# Nanobody substitutions against a DUF3168 domain-containing protein

The site on this target, a DUF3168 domain-containing protein from Aurantimonadaceae, mixes aliphatic side chains with charged ones across helices and strands. A binder has to cover the nonpolar surface while leaving each charge a partner or access to water. None of these nanobodies has been made or assayed, so all structures and outcomes are computed.

Target sequence: MIVTEIEARLVERCHARFAIIGDAIGLAAVRDRPKASPAAYVVPIREVSGDNSRMTGVQQRTEIDVGVVIIVDNLSDALGAAAGQDLEVLKTAVRAALIGWQPASADDVITHVSGELTNAKGGTVWWEEQFAAAYYQEDS

Starting nanobody: QLQLVESGGGLVQAGGSMRLSCAASGSISKMVMGWHRQAPGKQRELVAAIYGDRTYYDDSVKGRFTISRDNTKNTVYLQMNSLKVEDTAVYYCARLVFSAGGPDYWGQGTQVTVSS

In silico complex, binder last:
């Protein structure tokens, strides 16, 4: 799965910047805040398949949007923007790890789609990055 | 539009077992699926979730509940063993969507009542 490869890529390239790198199950377990910060979670957003390219059987190119949810503490201390919790540093690291990289199961390289600040929960800031990837599906 | 229909609820004695089913109108193989419950006067709480080979269980149900799925039938299951009166709730199947901060598709729910 492309989502699993992206998680592994972030572990390989960004482990020094995040206390937690997890998946959608890890994020579903978060109540108010993750057990450690900063945290990143790789989640599926949506998939959209193109038209069948075959006259017999099925082959479709499927585009997938993958989210990387970054969670940092929104503390009011004088050093709340320390380098390890600097949201801009974390966004840049995730983008550098993923943009232009092609997962083994993907048809093409990963590109950036969007970034969005989601409101704070329990004294945290949530930033949602979206990346695009593609792969082929065929009849079995 | 994805539709989710829960079934399998009912009345059961404490210590008993019950299996809930959630039939989906489309493929769920690449989705994050979960079971939530809502007891009277309480908020919905996530009980279990499944994504690929990975599962989550709330601490109150670990070791007693098992979430599973059959991708060929587009169905998610919740096997509930060693039921307690505190497990009495309406159980909802859901597809979890994280960009909106919570599930975006809910079933109608199935009542589970555990009597002492």
């Amino acid at each position: 799965m492309i989502v699993t490869e992206i998680e592994a890529r972030l572990v390989e390239r960004c482990h020094a910047r995040f206390a937690i790198i997890g998946d959608a199950i890890g994020l579903a377990a978060v109540r108010d805040r993750p057990k450690a910060s900063p945290a990143a979670y790789v989640v599926p957003i949506r998939e959209v398949s193109g038209d069948n390219s075959r006259m017999t059987g099925v082959q479709q190119r499927t585009e997938i949007d993958v989210g990387v949810v970054i969670i940092v503490d929104n503390l009011s201390d004088a050093l709340g923007a320390a380098a390890g919790q600097d949201l801009e540093v974390l966004k840049t690291a995730v983008r550098a790890a993923l943009i232009g990289w092609q997962p083994a199961s993907a048809d093409d390289v990963i590109t950036h789609v969007s970034g969005e600040l989601t409101n704070a929960k329990g004294g945290t800031v949530w930033w949602e990055e979206q990346f695009a990837a593609a792969y082929y599906q065929e009849d079995s | 539009q994805l539709q989710l229909v829960e079934s399998g609820g009912g009345l059961v004695q404490a210590g008993g077992s019950m299996r809930l089913s959630c039939a989906a109108s489309g493929s769920i193989s690449k989705m994050v699926m979960g079971w939530h419950r809502q007891a009277p006067g309480k908020q919905r709480e996530l009980v279990a979730a499944i994504y690929g080979d990975r599962t989550y269980y709330d601490d109150s149900v670990k070791g007693r509940f098992t979430i599973s799925r059959d991708n060929t039938k587009n169905t998610v299951y919740l096997q509930m063993n060693s039921l307690k009166v505190e497990d009495t709730a309406v159980y909802y199947c859901a597809r979890l969507v994280f960009s909106a901060g919570g599930p975006d598709y809910w079933g109608q729910g199935t009542q589970v009542t555990v009597s002492s």

Numbering is sequential along each chain, without an antibody scheme. Each variant is compared with the template, the best design so far.

Variant 1. Within the binder, K to F at position 30, Y to G at position 51 and G to Y at position 102 together decrease predicted affinity. The template's K30 hydrogen-bonds to target Y135, and its Y51 covers target M1, V3, A24, I25 and P44. The variant cannot be placed reliably, and the three effects cannot be separated.

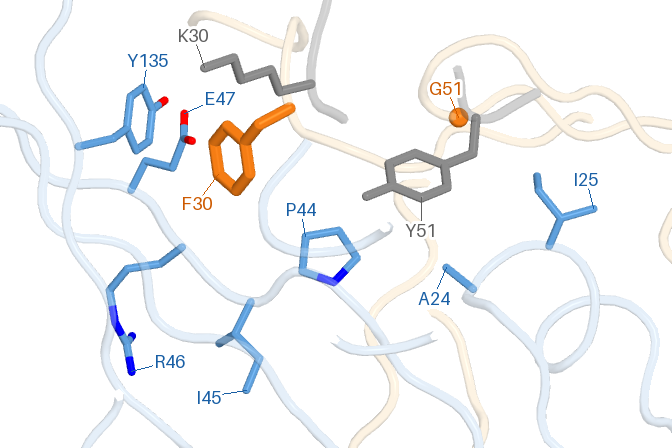
K to F at position 30 and Y to G at position 51, with old side chains gray, new ones orange, and target residues, including I25, P44 and Y135, blue. Throughout, dashed lines are the polar contacts of just the one model drawn; some don't hold up in repeat predictions, and the text doesn't count them.

Variant 2. Swapping K to F at position 30 alone gives a stronger predicted binder. This CDR1 residue trades its hydrogen bond for packing against target V3, P44, R46, E47 and I64. The flat ring probably suits the nonpolar portions of these residues. This becomes the template.

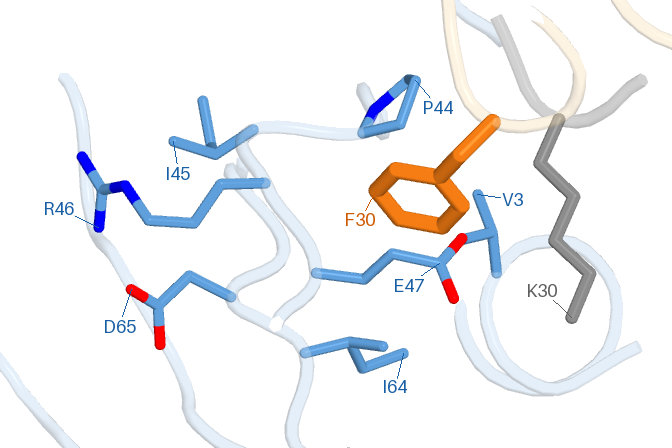
K to F at position 30, near target V3, P44, R46, E47 and I64.

Variant 3. Taken on its own, Y to V at position 51 is predicted to strongly disfavor binding. The CDR2 tyrosine spans target M1, V3, I25 and P44, whereas valine reaches only I25, likely leaving nonpolar surface uncovered.

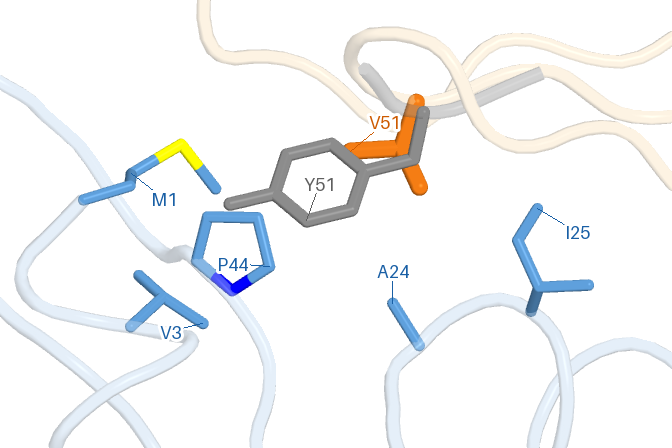
Y to V at position 51, near target M1, V3, I25 and P44.

Variant 4. What F to V at position 30 does is reduce predicted binding. Of the ring's target partners only E47 remains, suggesting that valine is too small for this surface.

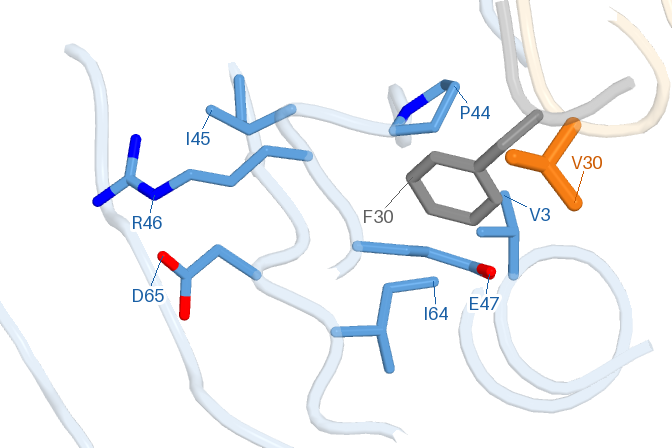
F to V at position 30, beside target P44, R46 and E47.

Variant 5. Within the binder, A to R at position 49 sharply decreases predicted affinity. The alanine just grazes target I25, and the variant has no dependable bound model. There may be no room here for a long, charged side chain.

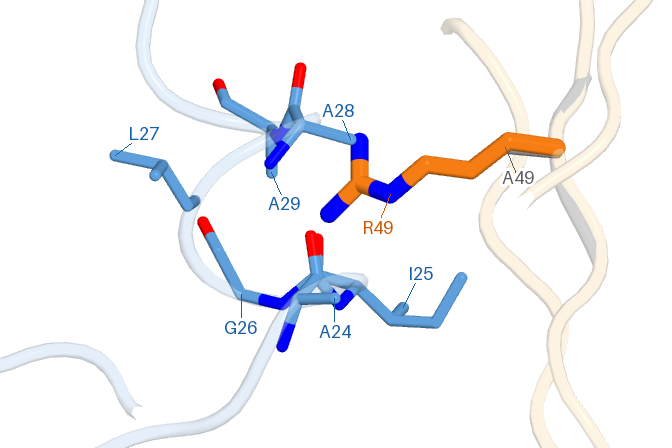
A to R at position 49, overlaid on the template's pose near target I25 and A28.

Variant 6. Swapping R to Y at position 54, T to N at position 55 and D to W at position 58 leaves a much weaker predicted binder. In the template, R54 forms salt bridges with target E7 and D23, T55 brushes target I25, and D58 pairs with target R31. Losing the charge pairs is a plausible cause, though the variant's placement is uncertain.

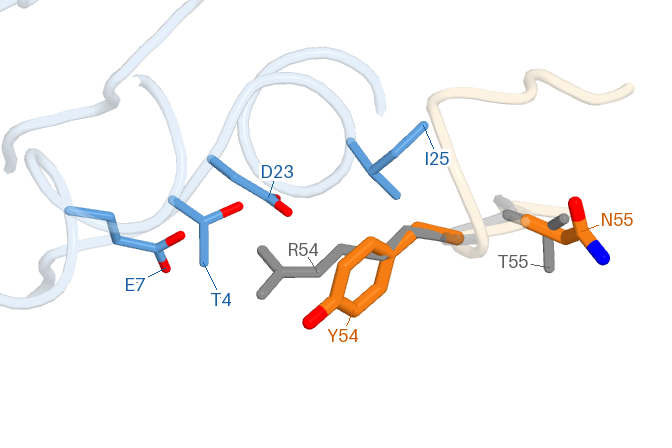
R to Y at position 54 and T to N at position 55, overlaid on the template's pose near target E7, D23 and I25.

Variant 7. On its own, R to D at position 95 strongly disfavors modelled binding. The CDR3 arginine hydrogen-bonds to the backbone of target I45, while aspartate makes no lasting contact. Shorter reach and reversed charge may both contribute.

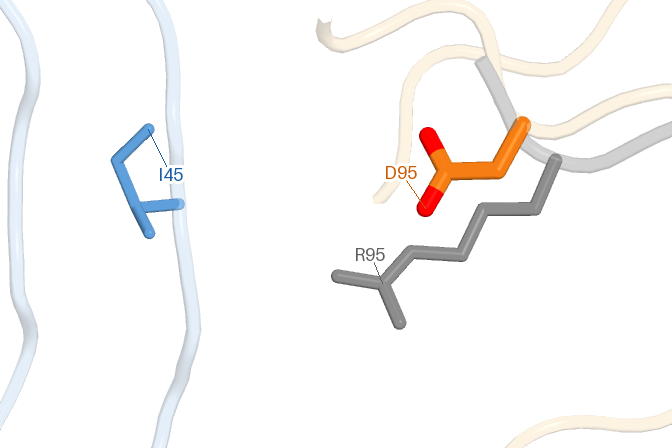
R to D at position 95, with target I45.

Variant 8. What F to Y at position 30 does is leave predicted binding about as it was. Tyrosine keeps target R46 and E47 but loses V3, P44 and I64, so a ring against the first two may be enough. The template keeps F30.

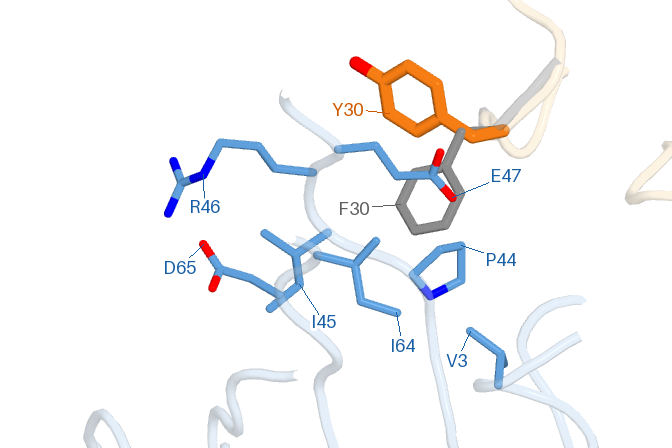
F to Y at position 30, near target R46, E47 and I64.

Variant 9. Within the binder, F to L at position 30 decreases computed affinity. Like valine, leucine retains only target E47, which suggests that hydrophobicity cannot replace the ring's shape.

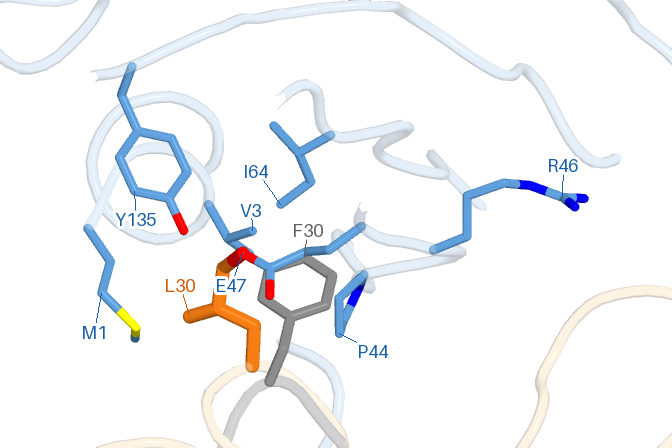
F to L at position 30, near target V3, R46 and E47.

Variant 10. Swapping M to Y at position 31 and S to D at position 99 yields a stronger predicted binder. Methionine has no stable contact, whereas tyrosine lies against target R46 and hydrogen-bonds to the backbone of target E47. Binder position 99 stays peripheral, and binder R95 loses its hydrogen bond. The new CDR1 contacts could explain the gain, but neither substitution is isolated. Both enter the template.

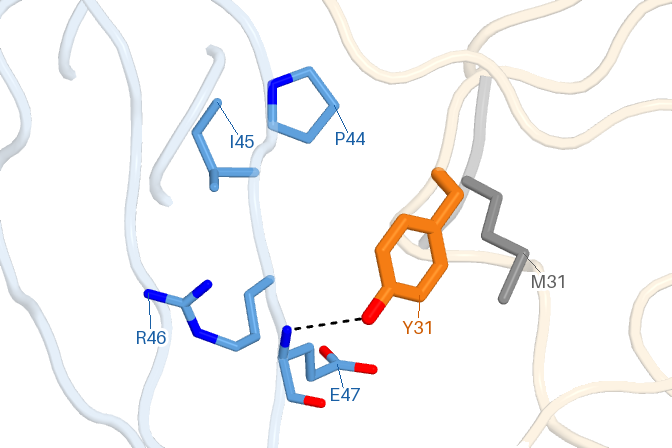
M to Y at position 31, beside target R46 and E47.

Variant 11. Taken alone, A to F at position 100 appears neutral for predicted binding. Alanine skims target T118, while the ring rests on both E116 and T118. Binder D99 also gains packing on target I45 and a salt bridge to target R46. The contacts do not explain the lack of benefit, and the template stands.

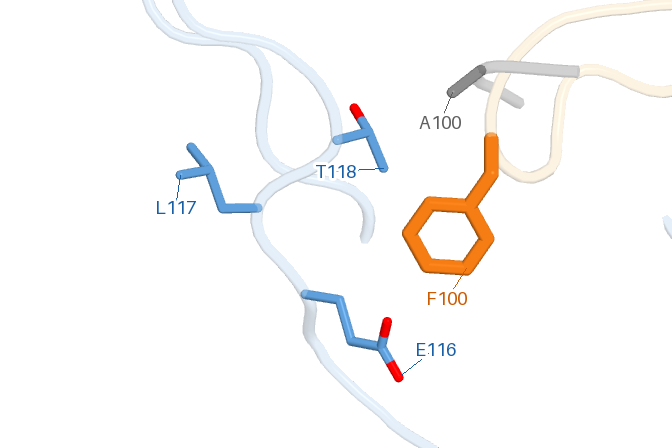
A to F at position 100, near target E116 and T118.

Variant 12. What D to S at position 99 and G to E at position 102 do is leave predicted binding essentially unchanged. Binder position 99 only brushes the target around E128 either way, and position 102 makes no lasting contact, which may explain the tolerance. Neither is adopted.

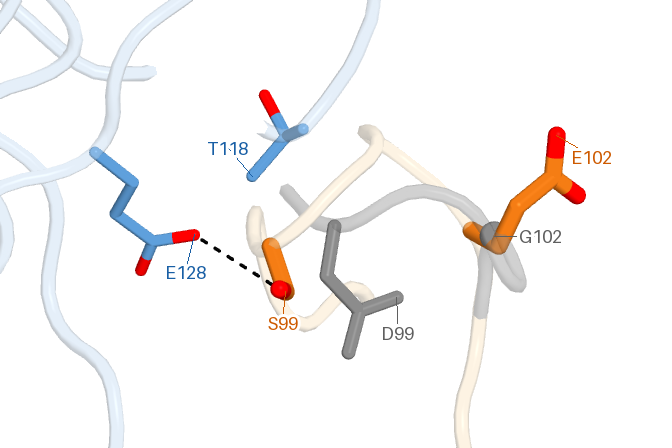
D to S at position 99 and G to E at position 102, with target T118 and E128.

Variant 13. Within the binder, F to R at position 30 and F to S at position 98 greatly decrease predicted affinity. They remove both the CDR1 ring lying along target R46 and E47 and the CDR3 ring covering target A24, L27, A28 and V43. No reliable complex emerges, plausibly because so much packing disappears together.

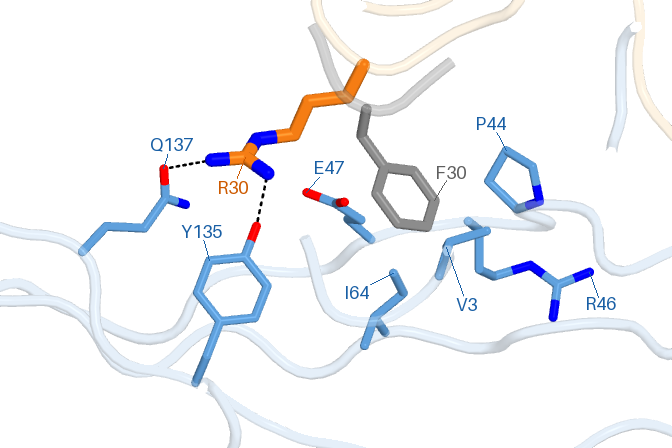
F to R at position 30, near target P44, R46 and E47.

Variant 14. Swapping L to I at position 96, D to S at position 99 and A to F at position 100 makes a stronger predicted binder. Previously marginal, binder positions 99 and 100 now pack against target I45, as does binder V97, while F98 releases target V43. Position 96 still has no stable contact. CDR3 seems to settle around the nonpolar I45, though no single substitution can be credited. This becomes the template.

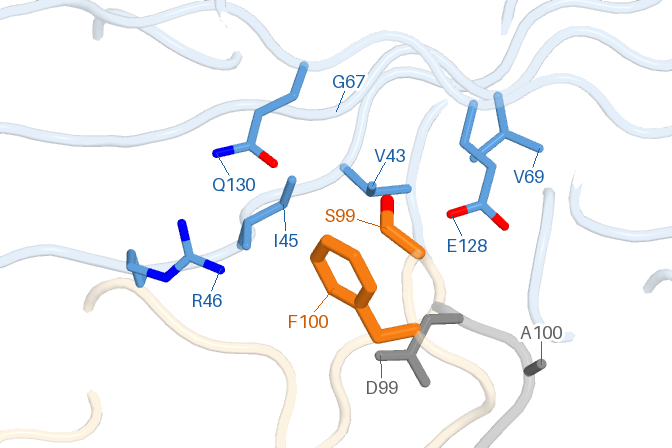
D to S at position 99 and A to F at position 100, near target V43, I45 and E128.

Variant 15. By itself, Y to F at position 56 is predicted to be roughly binding-neutral. Both rings cover target I25, A28 and A29, so the hydroxyl seems dispensable. The template keeps Y56.

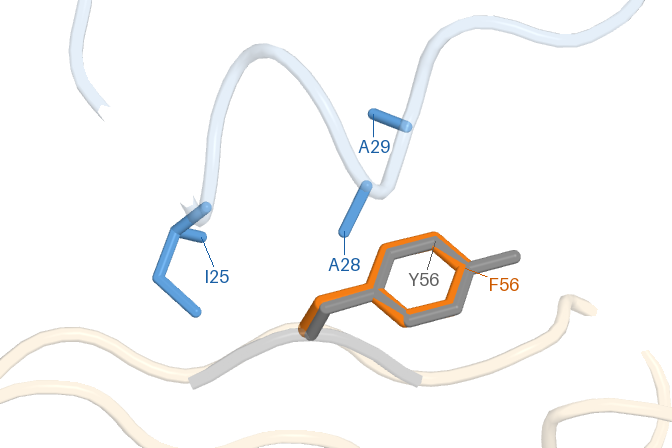
Y to F at position 56, beside target I25, A28 and A29.

Variant 16. What Y to F at position 51, I to L at position 96 and G to E at position 102 do is reduce predicted binding. The ring at 51 exchanges target A24 for M1 and V3, and binder V97 and S99 lose target I45. Positions 96 and 102 have no stable contacts, so an indirect effect on CDR3 shape is possible, but the cause is unresolved.

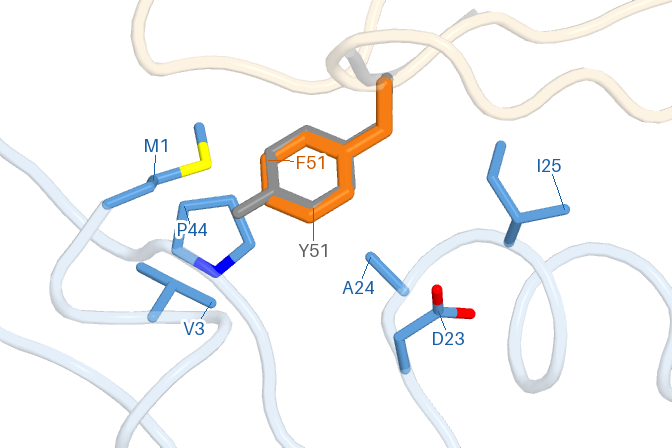
Y to F at position 51, near target M1, V3, A24, I25 and P44.

Variant 17. Within the binder, R to N at position 54 and Y to M at position 56 decrease expected affinity. The salt bridge to target D23 becomes a hydrogen bond, while methionine keeps the tyrosine's partners. Losing either the charge or the ring might outweigh a new salt bridge between binder D59 and target R31.

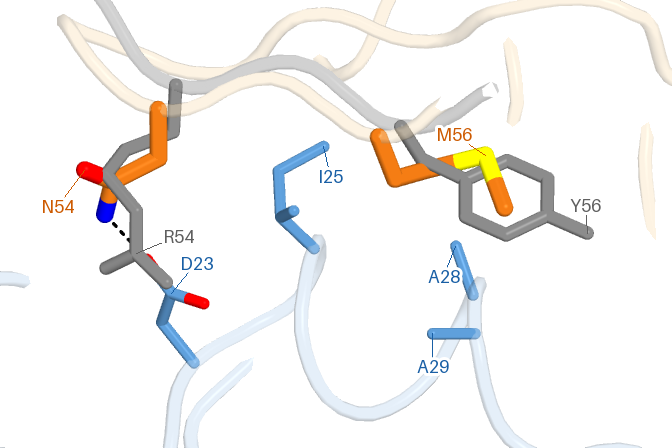
R to N at position 54 and Y to M at position 56, near target D23, I25 and A29.

Variant 18. Swapping F to H at position 30 leaves a far weaker predicted binder. Histidine retains only target E47, and binder S99 loses target I45. A smaller, more polar ring seems poorly matched here.

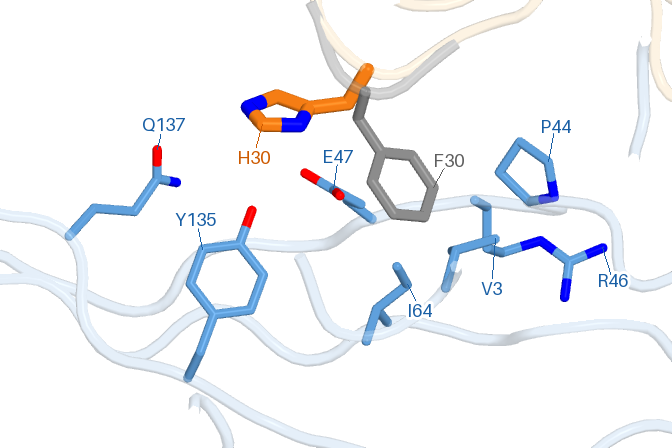
F to H at position 30, near target P44, R46 and E47.

The best design overall is variant 14, which differs from the start by carrying F30, Y31, I96 and F100. It is predicted to bind far better, with a confidently modelled interface.

Final sequence: QLQLVESGGGLVQAGGSMRLSCAASGSISFYVMGWHRQAPGKQRELVAAIYGDRTYYDDSVKGRFTISRDNTKNTVYLQMNSLKVEDTAVYYCARIVFSFGGPDYWGQGTQVTVSS

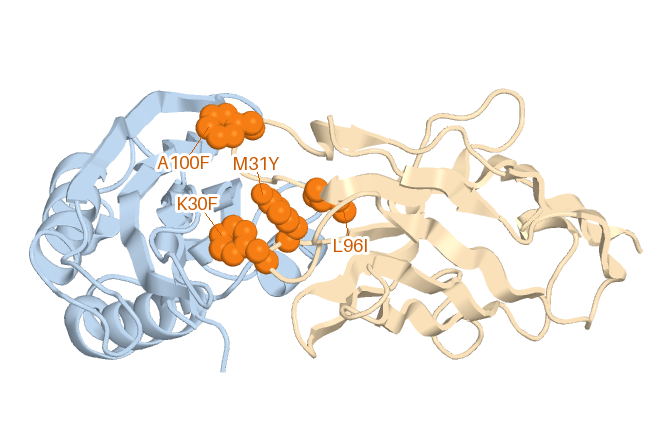
The final complex, with the target pale blue, the binder pale orange and side chains that differ from the start as orange spheres.

The predictions favor aromatic coverage from all three binder loops. In CDR1, that means F or Y at position 30 against target R46 and E47, accompanied in the best design by Y31. CDR2 does best with Y51 over target I25 and P44, Y or F at position 56 on the target helix, and R54 paired with target D23. In CDR3, the favored combination keeps R95, sets F98 against that helix and gathers V97, S99 and F100 around target I45. Several of these preferences rest on grouped substitutions. The predictions argue against V, L or H at binder position 30, a small residue at 51, arginine at 49, aspartate at 95, and combinations that remove the CDR2 salt bridges.